Student: What chemical problem does this site on a bacterial DUF433 domain-containing protein pose for a nanobody?

The target is: MGATTVKHIKHPYVSFSPKISRGAPVITGTRVRVTDVAIEYDRLGFSPDQIVEAHPHLTLEAVHDALSYYYENRVSLDQKIRKEKDFIKKLSSKSTSFLKKALG

The starting nanobody is: EVQLVESGGGVVQPGGSLRLSCAASGFTLSGNILYWYRQAAGIERELIASILRDGYAYYVDSVKGRFTISRDNSENTMYLQMNSLRAEDTGLYYCATYDYDDDGYRLVWGQGTLVTVSS

Predicted structure:
Amino acid sequence: MGATTVKHIKHPYVSFSPKISRGAPVITGTRVRVTDVAIEYDRLGFSPDQIVEAHPHLTLEAVHDALSYYYENRVSLDQKIRKEKDFIKKLSSKSTSFLKKALG
Amino acid sequence: EVQLVESGGGVVQPGGSLRLSCAASGFTLSGNILYWYRQAAGIERELIASILRDGYAYYVDSVKGRFTISRDNSENTMYLQMNSLRAEDTGLYYCATYDYDDDGYRLVWGQGTLVTVSS
Repeated sequence: MGATTVKHIKHPYVSFSPKISRGAPVITGTRVRVTDVAIEYDRLGFSPDQIVEAHPHLTLEAVHDALSYYYENRVSLDQKIRKEKDFIKKLSSKSTSFLKKALG
Repeated sequence: EVQLVESGGGVVQPGGSLRLSCAASGFTLSGNILYWYRQAAGIERELIASILRDGYAYYVDSVKGRFTISRDNSENTMYLQMNSLRAEDTGLYYCATYDYDDDGYRLVWGQGTLVTVSS
């Protein structure tokens, strides 16, 4: 039996905590989700430099590590992005109706 | 229609304060990162602050300690409290966030509110 166990793919700047975003992957030491970085980079067209400007506590290393993690896990993370988009879209379409009920 | 509207800009002396508001209509701010940008004459628009969906805020060094971004999801509004204003803070201040449509994500911008700091 060799020392060859399954090697873990390590992302030193990505972490998980049940207390942060219900355990979604975040950049270590922050509340910035990997999916937040993915939306800014892949959907909104921010450069990594622009992402660091928007979140000045981040480093380029952390942003690139988050993007690496995102692409390794793209199928599941894209599904989470889509579910959140759909939920927010439903909430947005109900916002006037919801406010009318609450006010009136 | 999806819209962001800034207000609260004006003329103020150095050391003064202003509070900017950014009200959203046609979509909810909940769930989104919100941004404040500013643009001085002859300079590209620059991000100065952002606030996460849970209220954690981040600032560029030039405004840190003087500016405070906040959000009120129940009023669908975000704010920028600007204290200790300096001449170099003069410019158009824009709020921004992203919205979703059938074609994907896009940034939504307000039209800007002018802040003039003059001695």

Tutor: Its helices and loops mix hydrophobic side chains with charges of both signs, so a binder must cover greasy surface without stranding charged groups away from water. Every structure here, and every gain, loss or tie, is a computational estimate rather than a measurement. Numbering is sequential along each chain, and substitutions are always in the binder.

Student: Weaker or stronger: the binder with Gly31Phe and Tyr100Val?

Tutor: Stronger, by prediction, so it becomes the current lead. Gly31 only grazes target Ile88, whereas phenylalanine lies against target Phe87, Ile88 and Leu91. Val100 keeps tyrosine's contacts with target Lys85 and Ile88 and adds Lys89. Covering that hydrophobic patch plausibly helps, though neither substitution is tested alone.

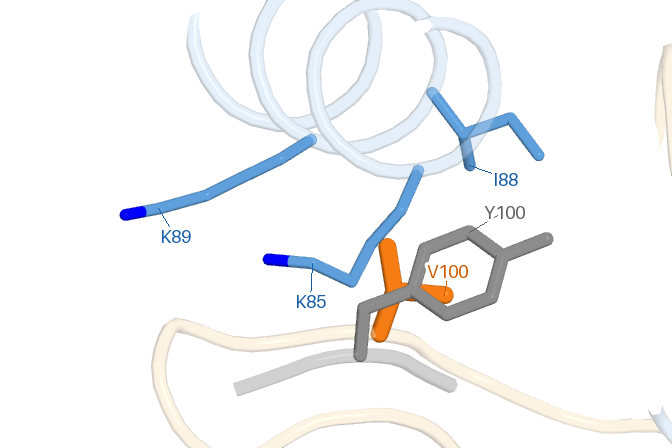
Tyr100Val beside target Lys85, Ile88 and Lys89, with the old side chain gray, the new one orange and target residues blue. Throughout, dashed lines are the polar contacts of just the one model drawn; the discussion ignores those that don't recur across predictions.

Student: Predict the effect of Phe27Met, Ile33Leu and Leu107Asp on complex formation.

Tutor: It is predicted to be strongly disfavoured, with no reliable bound arrangement. In the current lead, Ile33 meets target Asp36 and His55, Leu107 rests on target Phe46, and Phe27 skims target Ser92. Placing a carboxylate against that target ring is one possible cost.

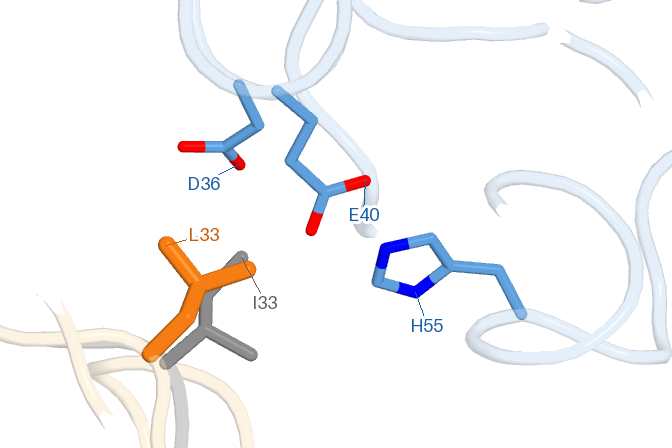
Ile33Leu near target Asp36, Glu40 and His55.

Student: I need a binder at least as good as the current lead. Does Arg53Ala with Tyr105Trp clear that bar?

Tutor: Yes, it is predicted to match the lead, though it isn't carried forward. Ala53 gives up a salt bridge to target Asp36 but also escapes the like charge of target Arg33. Trp105 trades target Leu44 for Glu84 and Ile88, while binder Phe31 loses its Ile88 contact. These effects may cancel.

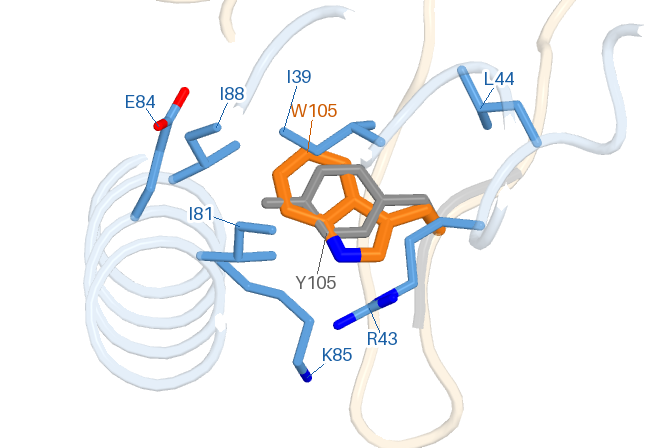
Tyr105Trp among target Ile39, Arg43, Leu44, Ile81, Glu84, Lys85 and Ile88.

Student: Is the variant with Thr28Leu, Phe31Asp and Tyr98Leu worse at binding?

Tutor: Yes, far worse by prediction, and its placement is uncertain. Aspartate seems ill suited to the hydrophobic patch under Phe31. However, Thr28 on target Leu91 and Tyr98 on target Leu44 also change, so the blame may be shared.

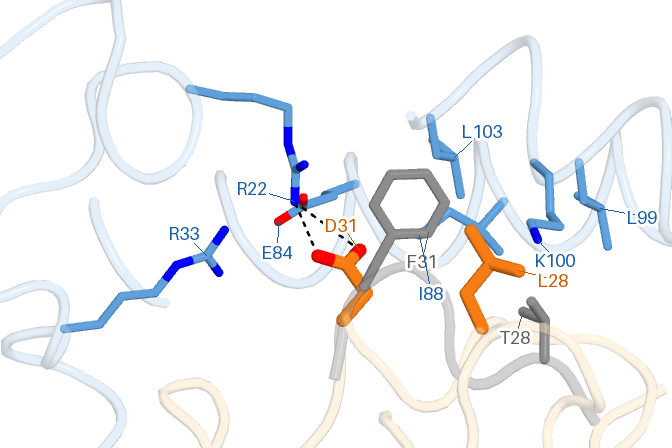
Phe31Asp and Thr28Leu, with target residues including Glu84, Ile88 and Leu99.

Student: Estimate whether Leu52Asn with Tyr56Asn improves, impairs or maintains binding.

Tutor: It likely impairs it, as modelled. Leu52 and Tyr56 both lie against target Arg31, while the asparagines keep little contact, and binder Asp54 loses its salt bridge to that arginine. The original side chains may hold it in position for pairing.

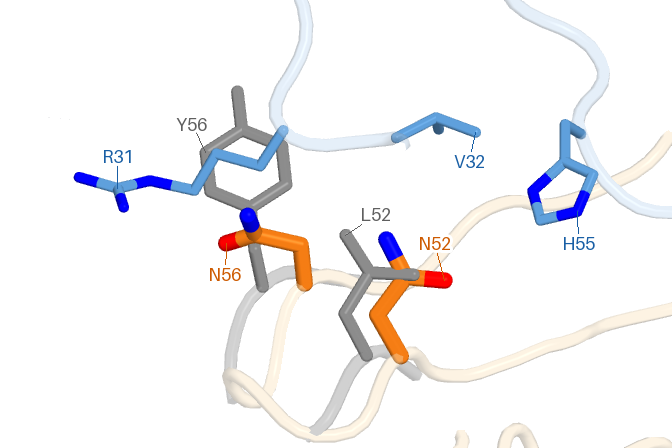
Leu52Asn and Tyr56Asn near target Arg31, Val32 and His55.

Student: Does Phe31Tyr with Asp54Asn tend to improve or spoil binding?

Tutor: It is expected to spoil it badly, leaving no trustworthy model of the complex. Tyrosine would bring a hydroxyl toward the target's hydrophobic patch, and asparagine lacks the charge that pairs with target Arg31. Either small change could matter.

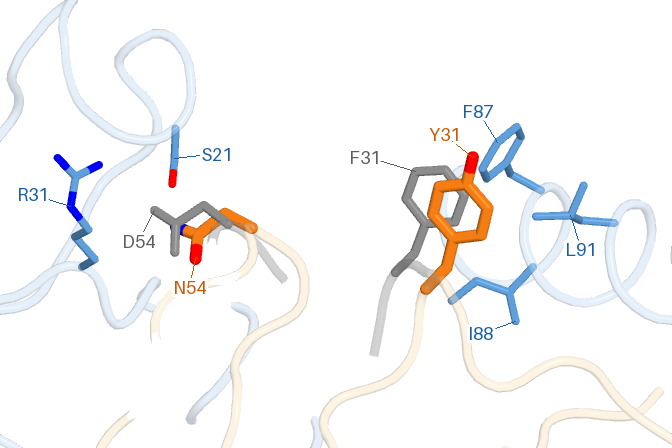
Phe31Tyr and Asp54Asn with target Arg31, Phe87, Ile88 and Leu91.

Student: Weaker or stronger with Asp101Lys, Asp102Glu and Tyr105Val?

Tutor: Much weaker, by prediction, with no dependable docking. Valine probably cannot span target Ile39, Arg43, Leu44, Ile81 and Lys85 as Tyr105 does. Lys101 would also put positive charge near target Lys85, and Glu102 lengthens the side chain that pairs with target Lys89.

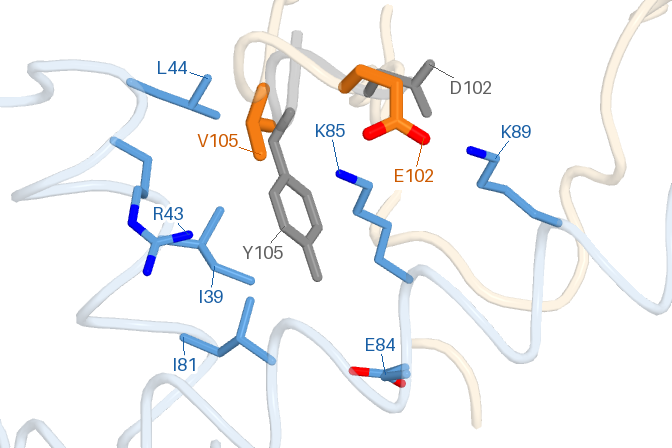
Tyr105Val and Asp102Glu with target Ile39, Arg43, Ile81, Lys85 and Lys89.

Student: What do Tyr58Glu and Tyr105Pro do to complex formation?

Tutor: It is predicted to be heavily disfavoured, and the new contacts cannot be trusted. Tyr58 normally touches target Val32 and His57 and hydrogen-bonds to the backbone of target Arg31. Proline removes the broad ring at 105 and may also distort the binder's CDR3 loop.

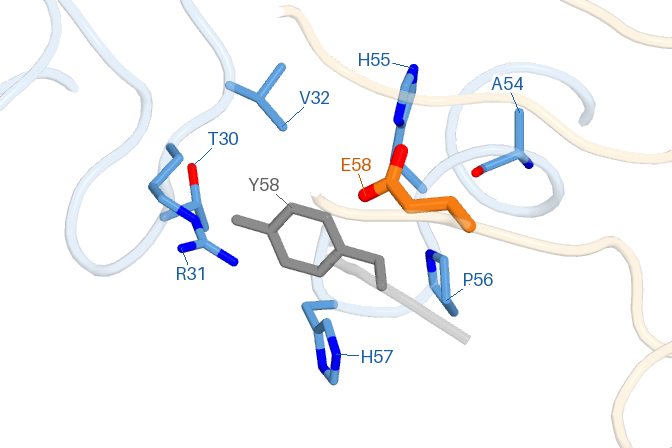
Tyr58Glu near target Arg31, Val32 and His57.

Student: Does the variant with Phe31Leu, Asp102Ser and Leu107Asn at least equal the current lead?

Tutor: No, it is predicted to fall short. Leu31 keeps target Phe87 and Ile88 but misses Leu91, and Ser102 loses the salt bridge to target Lys89. Asn107 swaps packing on target Phe46 for a hydrogen bond to the backbone of target Leu44, apparently too little compensation.

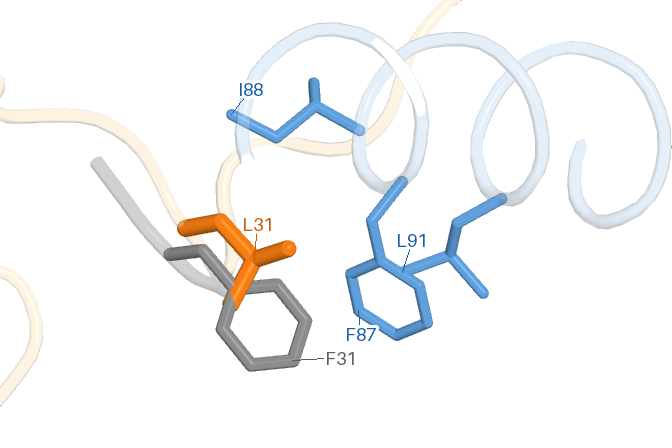
Phe31Leu beside target Phe87, Ile88 and Leu91.

Student: Is Tyr58Glu with Val100Asp worse than the current lead?

Tutor: Yes, it is computed to be worse. Glu58 hydrogen-bonds to target His55 and His57 but loses Arg31 and Val32. Asp100 keeps only target Lys85, letting go of Ile88 and Lys89. Despite those lysines, position 100 may prefer nonpolar packing to an acid.

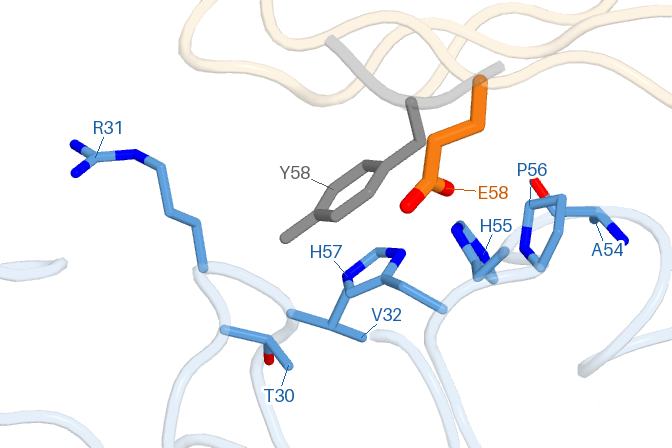
Tyr58Glu beside target His55, Pro56 and His57.

Student: What is your estimate for Asp101Glu with Arg106Trp?

Tutor: The pair is expected to impair binding. Glu101 loses the backbone hydrogen bond to target Lys85, although binder Asp102 gains one. Position 106 only brushes target Leu44 either way, so the contacts don't clearly explain the decline.

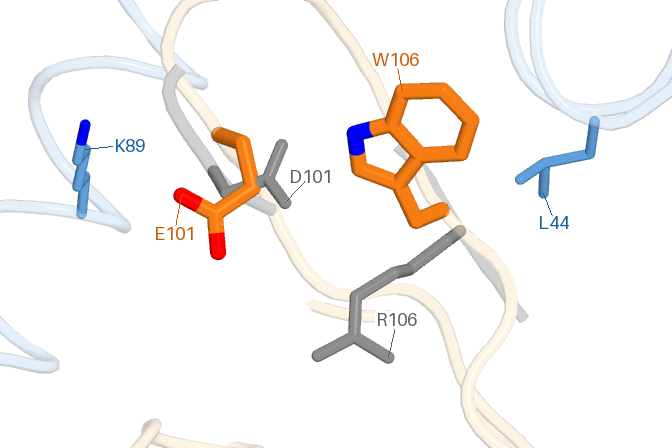
Asp101Glu and Arg106Trp with target Leu44 and Lys89.

Student: Do Arg53Ile and Tyr98Leu improve or spoil binding?

Tutor: They spoil it severely in the prediction, and no convincing complex emerges. Arg53 is dispensable in the earlier alanine variant, which points toward the loss of Tyr98's ring against target Leu44. Isoleucine at 53 could still carry its own penalty.

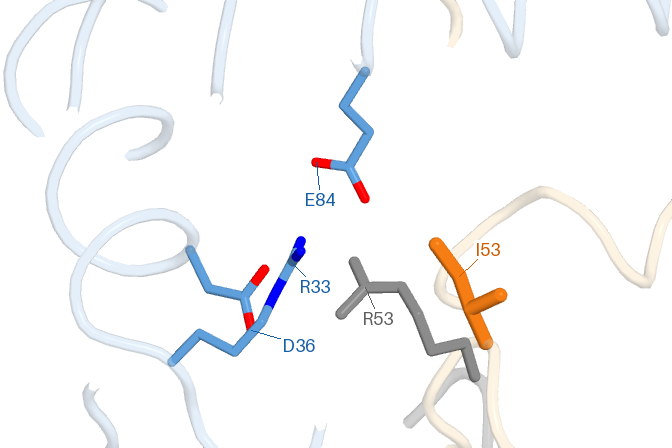
Arg53Ile with target Arg33, Asp36 and Glu84.

Student: Weaker or stronger with Asn32Gly and Ile33Ser?

Tutor: Far weaker, as computed, with the binding geometry unresolved. Asn32 hardly reaches target Ile88, but Ile33 sits against target Asp36 and His55. Serine offers less packing surface, and glycine may loosen the CDR1 loop.

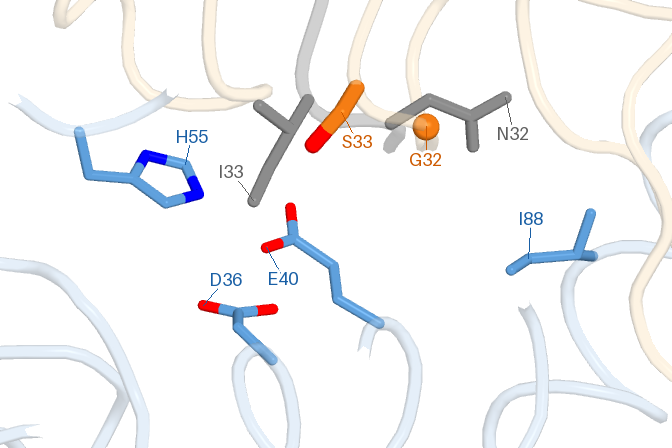
Ile33Ser and Asn32Gly with target Asp36, Glu40, His55 and Ile88.

Student: Predict how Arg53Ser, Tyr58Ser and Arg106His affect complex formation.

Tutor: It is predicted to be favoured, and this variant becomes the current lead. Ser53 sheds both the bridge to target Asp36 and the repulsion from target Arg33. Ser58 hydrogen-bonds to target His57, and His106 stays marginal. Binder Tyr35 and Leu52 gain packing on target Phe46 and Val32 respectively, suggesting a better fit that no single substitution can claim.

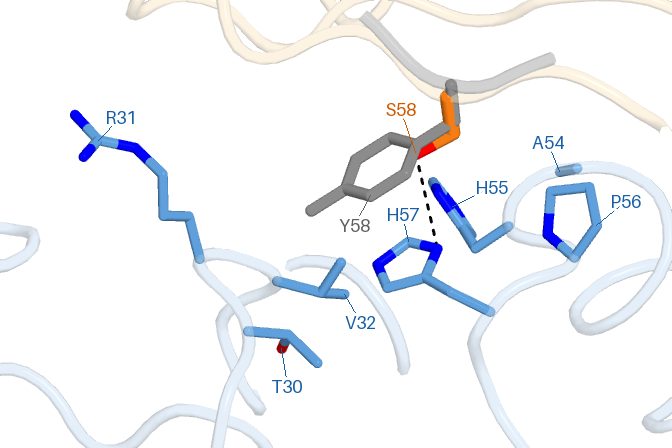
Tyr58Ser near target Arg31, Val32 and His57.

Student: Does Asn32Leu with Asp99Phe clear the bar set by that lead?

Tutor: Yes, it is predicted to surpass it and is carried forward. Leu32 settles against target Ile88, which asparagine scarcely reaches, plausibly extending the hydrophobic cover. Phe99 has no lasting target contact, so any contribution from it is unexplained.

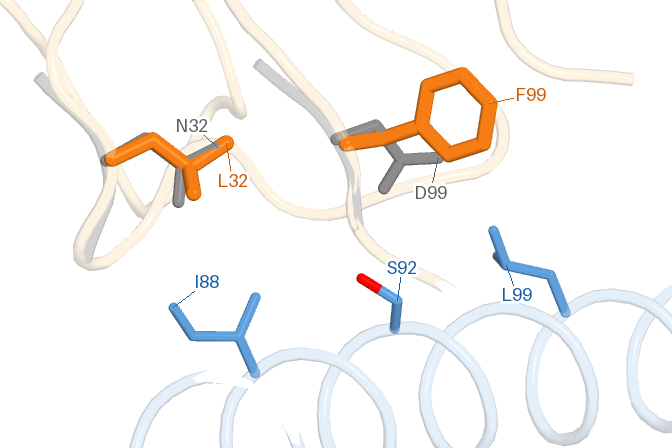
Asn32Leu and Asp99Phe with target Ile88, Ser92 and Leu99.

Student: Is the variant with Phe27Asn, Asp54Gln and Asp101Glu worse?

Tutor: Yes, far worse in the model. Gln54 replaces the salt bridge to target Arg31 with a hydrogen bond to its backbone. Glu101 keeps the backbone bond to target Lys85, and Asn27 remains peripheral. The lost charge may matter, as may any support Phe27 gives its own loop.

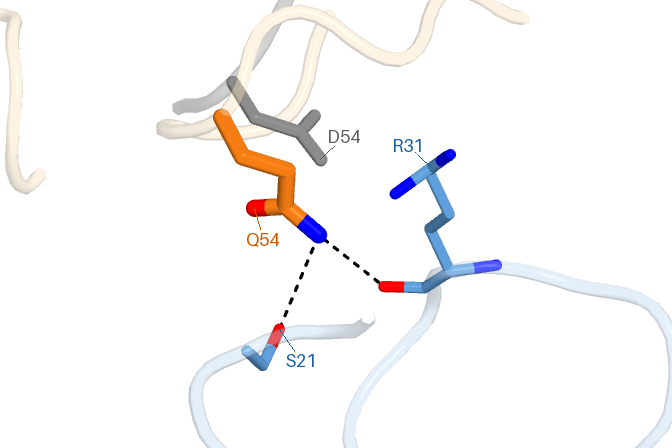
Asp54Gln near target Ser21 and Arg31.

Student: Would Ser30Val with Tyr98Ile improve, impair or maintain binding?

Tutor: It is expected to impair it greatly. Val30 loses a faint contact with target Ile88, while Ile98 still meets target Leu44. Binder Thr28 and Asp101 lose their backbone hydrogen bonds to target Ser92 and Lys85, hinting that both loops shift.

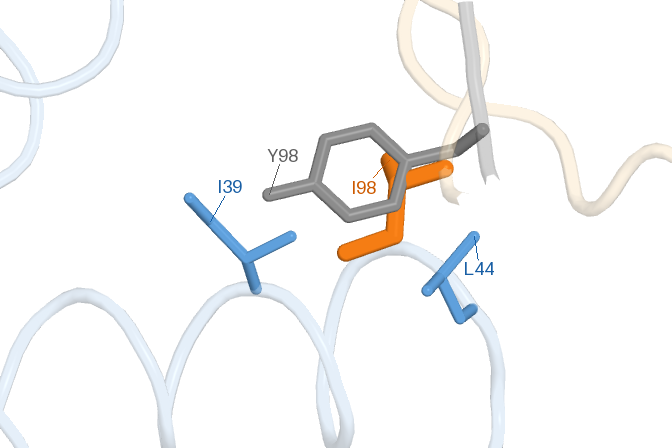
Tyr98Ile beside target Ile39 and Leu44.

Student: Do Leu32Asn, Ser58Tyr and Val100Phe tend to help or spoil binding?

Tutor: They are predicted to spoil it badly. Asn32 surrenders the packing on target Ile88. Tyr58 regains target Arg31 and Val32, but binder Tyr35 loses target Phe46. Phe100 touches the same residues as valine. Undoing two earlier substitutions and adding bulk could each contribute.

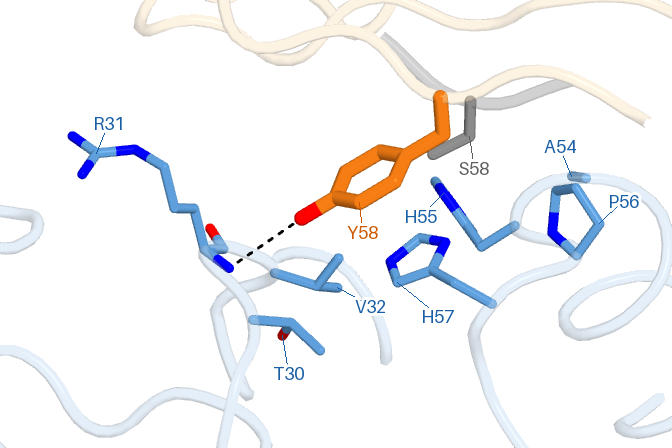
Ser58Tyr near target Arg31, Val32 and His57.

Student: Weaker or stronger with Tyr56Gly and His106Arg?

Tutor: Weaker, by prediction. Glycine removes the ring lying against target Arg31 and His57, while either residue at 106 merely skims target Leu44. The missing ring seems the likelier cause.

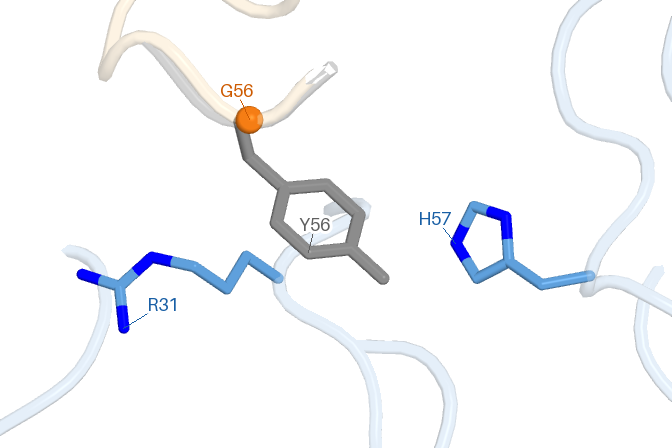
Tyr56Gly beside target Arg31 and His57.

Student: Which design comes out best overall?

Tutor: The one carrying Gly31Phe, Asn32Leu, Arg53Ser, Tyr58Ser, Asp99Phe, Tyr100Val and Arg106His. It is predicted to bind far better than the start, with a confidently modelled interface.

Its sequence is: EVQLVESGGGVVQPGGSLRLSCAASGFTLSFLILYWYRQAAGIERELIASILSDGYASYVDSVKGRFTISRDNSENTMYLQMNSLRAEDTGLYYCATYFVDDDGYHLVWGQGTLVTVSS

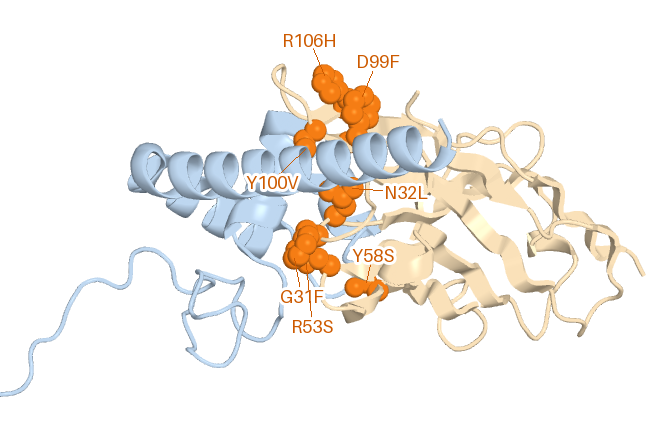
The final complex, with the target pale blue, the binder pale orange and side chains that differ from the start as orange spheres.

Student: What does this target want from a binder?

Tutor: The predictions favour hydrophobic cover around target Phe87, Ile88 and Leu91, supplied by binder Phe31, Leu32 and Val100. They favour aromatic rings at binder 98 and 105, with Leu107, across target Ile39, Leu44, Phe46 and Ile81. Binder Ile33 stays against target Asp36, and binder Tyr35 hydrogen-bonds to target Glu40.

Acids are favoured where they have a partner: binder Asp102 with target Lys89, and binder Asp54, flanked by Leu52 and Tyr56, with target Arg31. Small serines suffice at binder 53 and 58.

Because the substitutions come in groups, each preference is an inference. Still, the predictions argue against putting polar groups on the hydrophobic patches, neutralising the paired acids, or removing the rings at binder 56, 98 and 105.